# Nanobody design against peptide methionine sulfoxide reductase

The target is peptide methionine sulfoxide reductase from Flavobacteriaceae.

Target sequence: MMLPYLNSIPEGFCKGFYNKTPYRITKQIFNKGKSGKIFAEASDGSDFISLNYYITKRGFLLKPCEMASEKVVHFLRNITLCNETLSRENHLQK

Starting nanobody, numbered sequentially rather than by an antibody scheme: QVQLVESGGGLVQPGRSLRLSCAASGYTISSRTLAWYRQAPGKQRELVASILIDDYLIYADSVKGRFTISRDNGKNTVYLQMNSLKPEDTAVYYCNVGGGRYWGQGTQVTVSS

Folding the sequences together gives this model.
Amino acid sequence: MMLPYLNSIPEGFCKGFYNKTPYRITKQIFNKGKSGKIFAEASDGSDFISLNYYITKRGFLLKPCEMASEKVVHFLRNITLCNETLSRENHLQK
Amino acid sequence: QVQLVESGGGLVQPGRSLRLSCAASGYTISSRTLAWYRQAPGKQRELVASILIDDYLIYADSVKGRFTISRDNGKNTVYLQMNSLKPEDTAVYYCNVGGGRYWGQGTQVTVSS
């Protein structure tokens, strides 16, 4: 189920990692949360991700922009979002 | 300046094999998203095969078991081995690197008896 992965990405701009490569990620939300767009670009130019998604009565629809659905699903399952708040627990071990 | 040069296309009979090559210059292909796309006349361009930045492999259902994407980092070249070719594989094949950032000029593959 992809919706939890999509919901973990904040609206607007954030950063994350995929295969130790930093990505710049932008999420736009439309239709009172019933649709959205995600664009992510690797900072070194190695990759980019573009997709629309829709939440309908029949379920969730993932619409990649000129790339394989498997590629965007793989990305969404494997990103780690950068957040200084999330690193607080690791700080105590140093 | 990034250049991608595809080669290895041609006219072949059904059941035969071809190997496409895409030589890159100005862009190092190691640890990059690599892909082959194809476009038949009157149809939208479609993914054939890809190597993602973590080496995860993707193939279109129509080519699984017949086509193999690979790379040679030393030659900075991407390959597509196409076995058991069918008439529906007829298309212009395009090399793509960087997740859509750079595209080659395409090479024609025609499968006809």

All structures and binding effects described here are computed predictions, and nothing has been measured.

## 1. D54S

The starting nanobody is the first template. In its CDR2, D54S replaces an aspartate that hydrogen-bonds to target Tyr18 and His74 and rests against both and Asn19. The swap is predicted to be strongly deleterious. No reliable binding pose emerges, which suggests that this template depends on contacts the shorter, uncharged serine cannot fully supply.

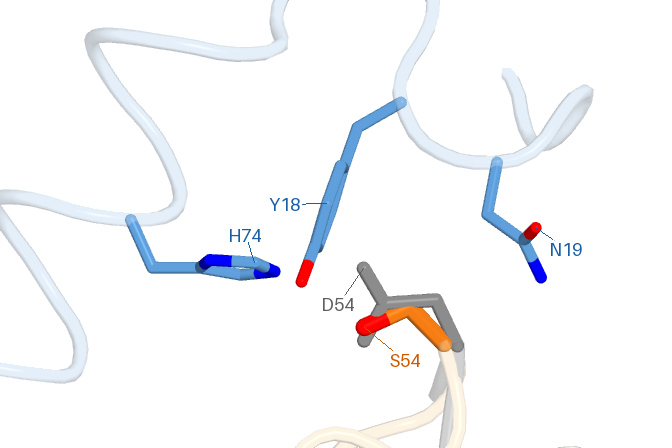
D54S overlaid on the template's pose, with the old side chain gray, the new one orange, and target Tyr18, Asn19 and His74 blue. Each close-up shows one of several predicted models, with close polar atoms joined by dashes; the description keeps to bonds found in a majority of the models.

## 2. G99D

Binder Gly99, in CDR3, only grazes target Ser46, Asp47, Phe48, Met67 and Lys71. Aspartate here is predicted to be highly deleterious. The nanobody cannot be placed with confidence, possibly because the swap adds bulk and negative charge beside target Asp47.

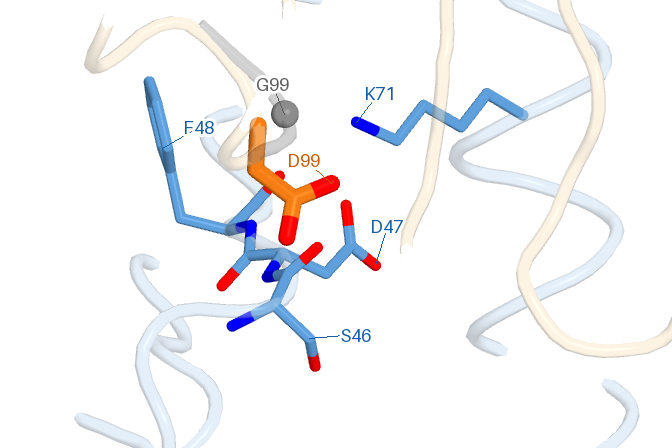
G99D overlaid on the template's pose, near target Ser46, Asp47, Phe48 and Lys71.

## 3. T33V

In CDR1, binder Thr33 makes a backbone-to-backbone hydrogen bond with target Ser46, and both hydrogen-bonds to and leans on Asp47. The predicted effect of valine is severely deleterious, and the pose becomes uncertain. Valine has nearly the shape of threonine, so the missing hydroxyl is the likely cause.

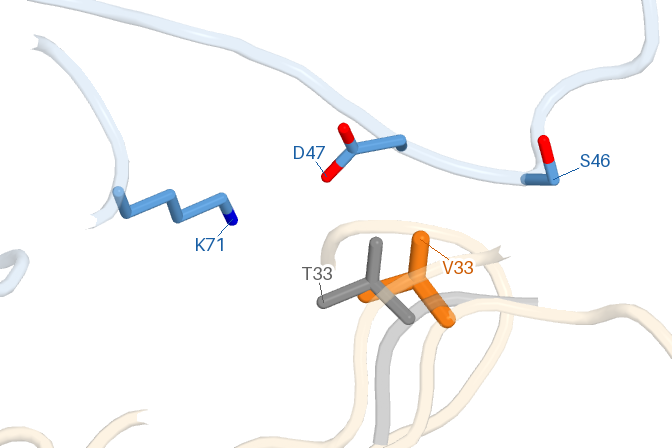
T33V beside target Ser46, Asp47 and Lys71.

## 4. I53M

Binder Ile53, in CDR2, nestles among target Tyr18, Asn19, Tyr23, Ser46 and Asp47, with its backbone hydrogen-bonded to Asn19. Methionine is predicted to be strongly deleterious. No dependable complex results, perhaps because the longer side chain overfills this space.

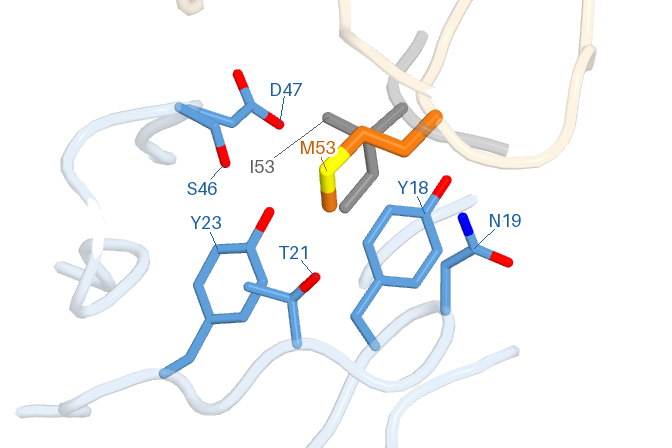
I53M among target Tyr18, Asn19, Thr21, Tyr23, Ser46 and Asp47.

## 5. G98F

G98F puts an aromatic ring on a CDR3 glycine that lightly brushes the target from Gly45 to Phe48. The design is predicted to suffer a highly deleterious effect. Its placement is unresolved, and there may be too little room for a ring against this loop.

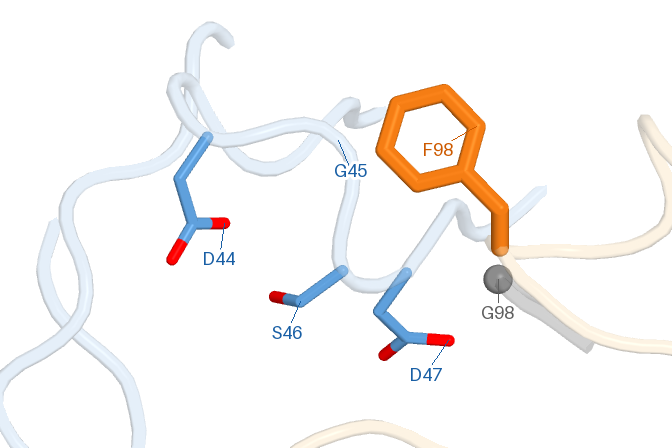
G98F overlaid on the template's pose, near target Asp44, Gly45, Ser46 and Asp47.

## 6. I53N

I53N puts an amide in place of the binder isoleucine lying against target Tyr18, Asn19, Tyr23, Ser46 and Asp47. The swap is predicted to be beneficial, and this design becomes the template.

Asn53 trades the old packing and the backbone bond to Asn19 for hydrogen bonds to target Tyr23 and Ser46. Elsewhere, binder Arg45 gains a salt bridge with target Glu66, while binder Leu52 loses contact with target His74. This patch is rich in polar groups, so a compact side chain that can pair with them probably suits it better than a hydrocarbon.

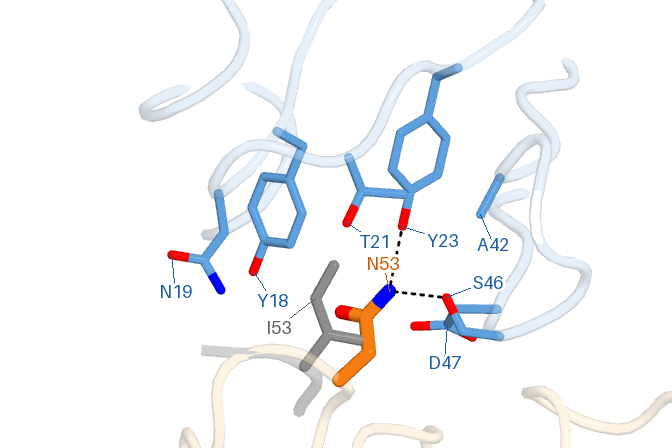
I53N among target Tyr18, Asn19, Tyr23, Ser46 and Asp47.

## 7. N53Y and G99L

Binder Asn53 hydrogen-bonds to target Tyr23 and Ser46, while binder Gly99 skims Ser46, Asp47, Phe48 and Lys71. Together the swaps are predicted to be strongly deleterious, with no trustworthy pose. Both add considerable bulk, and either could crowd the target.

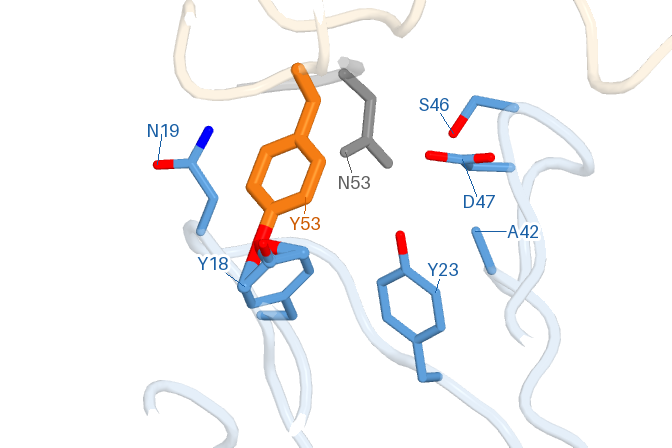
N53Y among target Tyr18, Asn19, Tyr23, Ser46 and Asp47.

## 8. I58L

Binder Ile58, in CDR2, lies against target Ala68 and the helix residues Glu70 and Lys71. Leucine is predicted to be severely deleterious. The binding mode is uncertain, but since size and hydrophobicity are preserved, the position of the side chain's branch may matter.

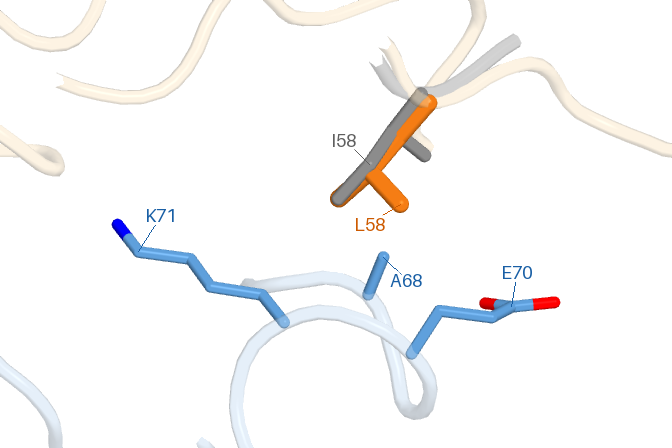
I58L beside target Ala68, Glu70 and Lys71.

## 9. Y56K

Also in CDR2, binder Tyr56 hydrogen-bonds to target Glu70 and packs against Glu70 and His74. The prediction for lysine is strongly deleterious, and no clear pose remains. Lysine could in principle pair with the glutamate, but probably cannot replace a broad, hydroxyl-tipped ring on the helix.

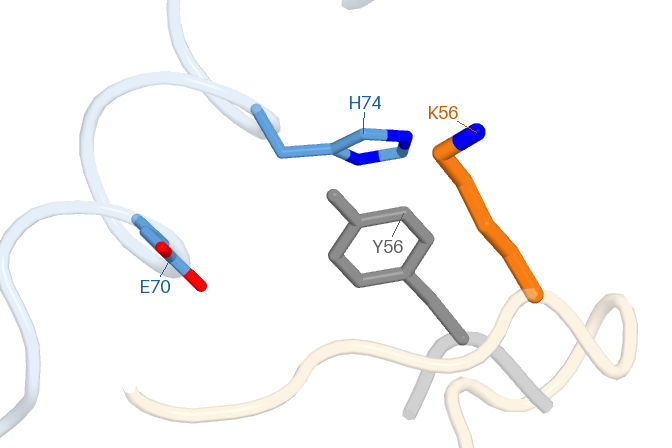
Y56K beside target Glu70 and His74.

## 10. D54E and Y56F

Binder Asp54 hydrogen-bonds to target Tyr18 and His74 and touches Asn19, while binder Tyr56 bonds to Glu70 and rests on His74. This pair is predicted to be highly deleterious. The complex is poorly defined, and the cause could be the longer acid, the lost hydroxyl or both.

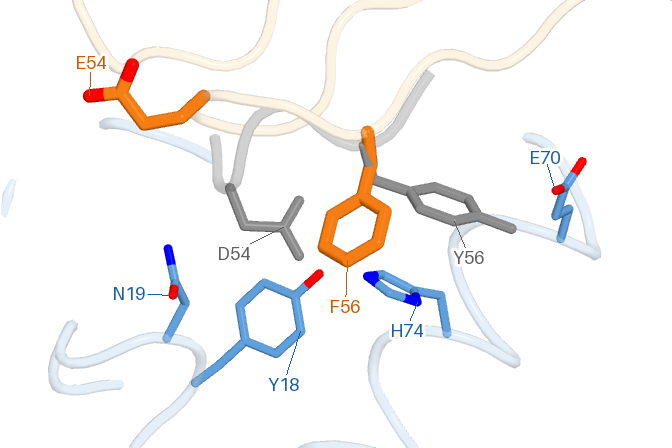
D54E and Y56F overlaid on the template's pose, near target Tyr18, Asn19, Glu70 and His74.

## 11. I58Q

I58Q places a polar side chain where binder Ile58 meets target Ala68, Glu70 and Lys71. It is predicted to be strongly deleterious and leaves the pose in doubt. As with leucine, losing isoleucine's particular shape may spoil the fit against the helix.

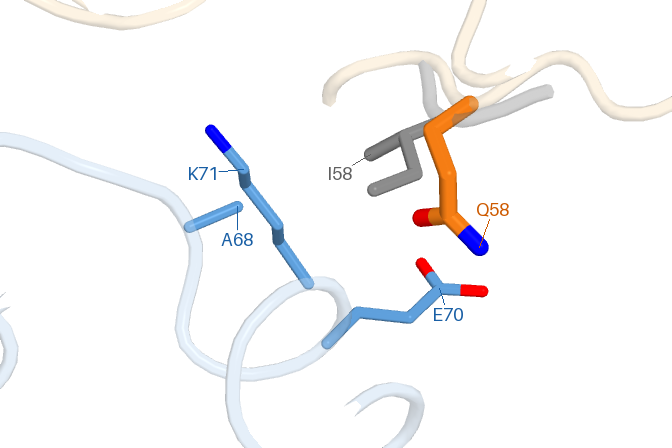
I58Q overlaid on the template's pose, near target Ala68, Glu70 and Lys71.

## 12. S31N and R101I

Binder Ser31, in CDR1, just reaches target Ser46, and Arg101, in CDR3, forms a salt bridge with target Glu41. The combined effect is predicted to be severely deleterious. Asn31 keeps the faint contact with Ser46, whereas Ile101 merely brushes target Gly45. The lost salt bridge is a plausible explanation, although neither swap is tested alone.

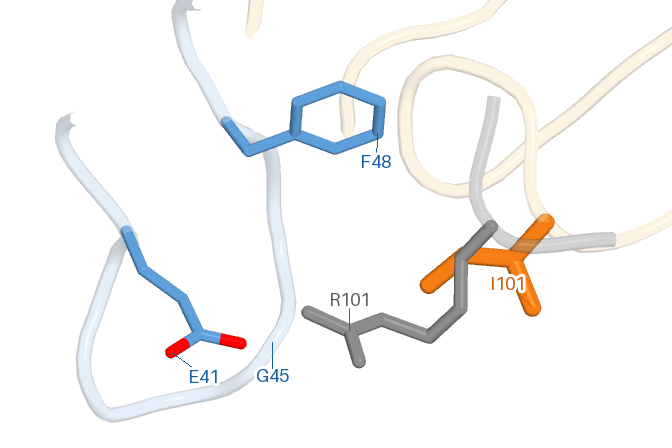
R101I near target Glu41, Gly45 and Phe48.

## 13. G98A and G100L

Both CDR3 glycines make only slight contact, Gly98 with target Gly45 through Phe48 and Gly100 with Phe48. The pair is predicted to be beneficial, and both swaps join Asn53 in the template.

Ala98 keeps the same light contacts, while Leu100 now packs against target Phe48 and Glu66. Binder Tyr37 loses a hydrogen bond to the backbone of Glu66. Covering the phenylalanine with a nonpolar side chain may help, as may stiffening a glycine-rich loop, but the two swaps' contributions cannot be separated.

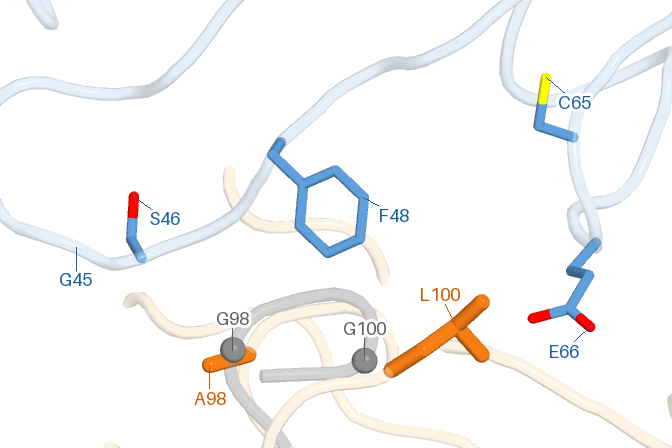
G98A and G100L near target Gly45, Ser46, Phe48, Cys65 and Glu66.

## 14. Y56H and L57I

Binder Tyr56 bonds to target Glu70 and lies against it and His74, while its neighbor Leu57 hardly reaches Glu70. Changing both is predicted to be strongly deleterious, and no convincing pose is found. Histidine may be too short to reproduce tyrosine's contacts, though L57I could also contribute.

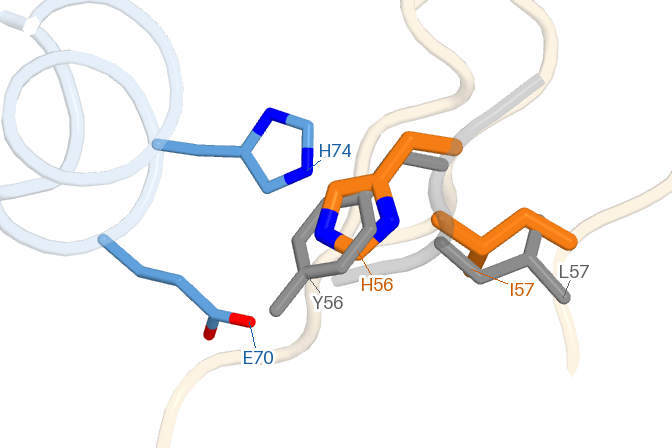
Y56H and L57I beside target Glu70 and His74.

## 15. T33S and I58N

Binder Thr33 hydrogen-bonds with target Ser46 and Asp47, and binder Ile58 sits on Glu70 and Lys71. A highly deleterious effect is predicted, with no settled placement. Serine keeps the hydroxyl, but each swap removes a beta-branched side chain, which may loosen packing at either site.

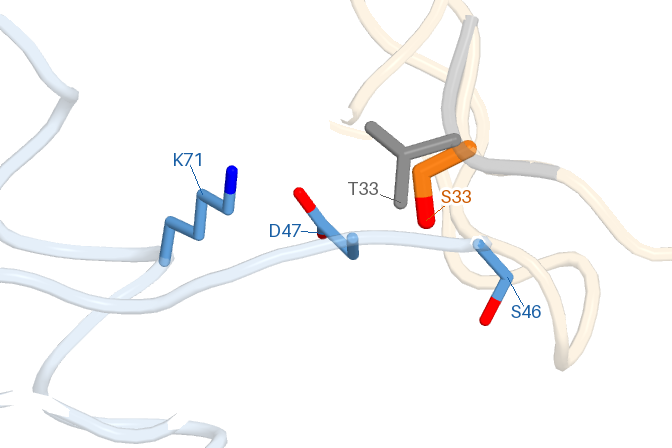
T33S overlaid on the template's pose, near target Ser46, Asp47 and Lys71.

## 16. L52I and G99D

Binder Leu52, in CDR2, rests on target Lys71, and in this template the backbone of binder Gly99 hydrogen-bonds to Asp47. The swaps are predicted to be strongly deleterious, leaving the complex unresolved. G99D alone was deleterious in design 2 and may be again, so little can be said about L52I.

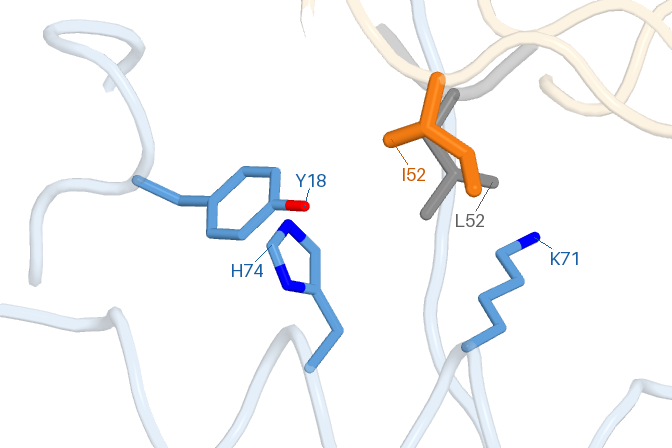
L52I overlaid on the template's pose, near target Tyr18, Lys71 and His74.

## 17. D54S

Binder Asp54 hydrogen-bonds to target Tyr18 and His74 and packs against Tyr18 and Asn19. Serine is predicted to be beneficial and is carried into the template.

Ser54 keeps the packing and the bond to Tyr18, but gives up the bond to His74. These contacts do not explain the gain. The same swap was strongly deleterious in design 1, before I53N, G98A and G100L were present. Those changes may support the pose well enough to make the aspartate dispensable.

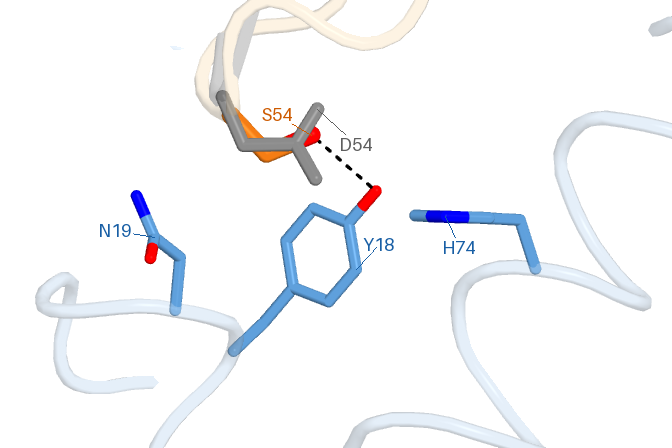
D54S beside target Tyr18, Asn19 and His74.

## 18. S54L and G99A

Binder Ser54 bonds to target Tyr18 and touches Asn19, while the backbone of binder Gly99 bonds to Asp47. This combination is predicted to be severely deleterious and yields no reliable pose. Leucine's side chain cannot hydrogen-bond, and even a methyl group at position 99 may disturb the backbone's approach; either could be responsible.

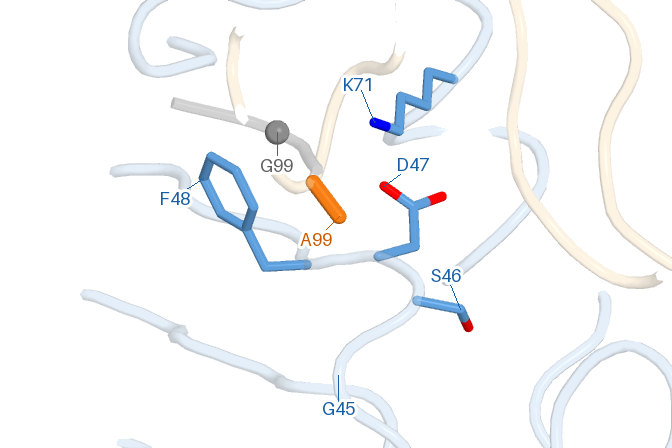
G99A near target Gly45, Ser46, Asp47, Phe48 and Lys71.

## 19. Y56I and R101Q

Binder Tyr56 engages target Glu70 and His74, and binder Arg101 forms its salt bridge with Glu41 while leaning on Phe48. Replacing both is predicted to be strongly deleterious. The nanobody's position is uncertain, plausibly through loss of the tyrosine's contacts, the positive charge or both.

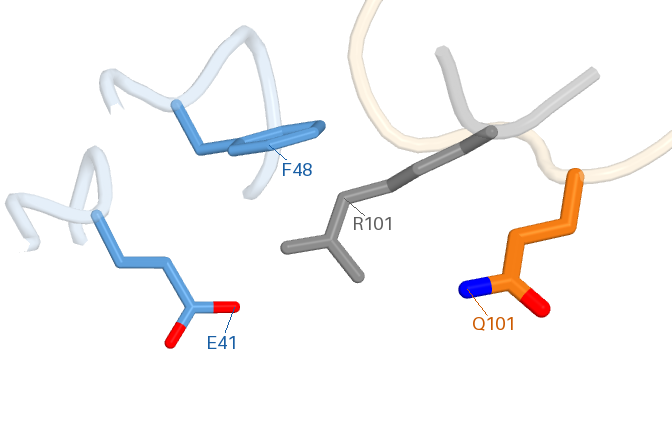
R101Q overlaid on the template's pose, near target Glu41 and Phe48.

## The final design

The best design is design 17, which carries I53N, D54S, G98A and G100L. Its interface is confidently modelled, and together the swaps are predicted to be strongly beneficial relative to the start.

Final sequence: QVQLVESGGGLVQPGRSLRLSCAASGYTISSRTLAWYRQAPGKQRELVASILNSDYLIYADSVKGRFTISRDNGKNTVYLQMNSLKPEDTAVYYCNVAGLRYWGQGTQVTVSS

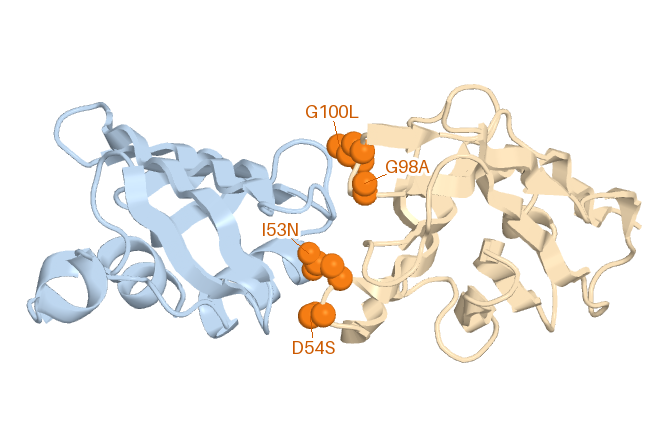
The whole final complex, with the target pale blue, the binder pale orange and the side chains that differ from the start as orange spheres.

## What this target wants from a binder

Around target Asp44 to Asp47, the predictions favor a close, hydrogen-bonded fit. Binder Arg32 bonds to the backbone of Asp44, Thr33 to Ser46 and Asp47, and the backbone of Gly99 to Asp47. Nearby, compact polar side chains are favored: binder Asn53 for target Tyr23 and Ser46, and Ser54 for Tyr18. Serine's advantage appears only with the other retained swaps, so a rejected swap can merit another try on a changed template.

Along the target helix bearing Glu70, Lys71 and His74, the predictions favor keeping binder Tyr56 and Ile58, with Leu52 alongside. In CDR3 they favor Ala98 together with a nonpolar Leu100 against target Phe48, and a positive Arg101 facing Glu41, although the evidence for these comes from paired swaps.

The predictions argue against long or bulky residues at binder position 53, a ring at 98, replacing Gly99 and removing the hydroxyl of Thr33. Chemical similarity offers little protection, since even T33V and I58L are predicted to be strongly deleterious.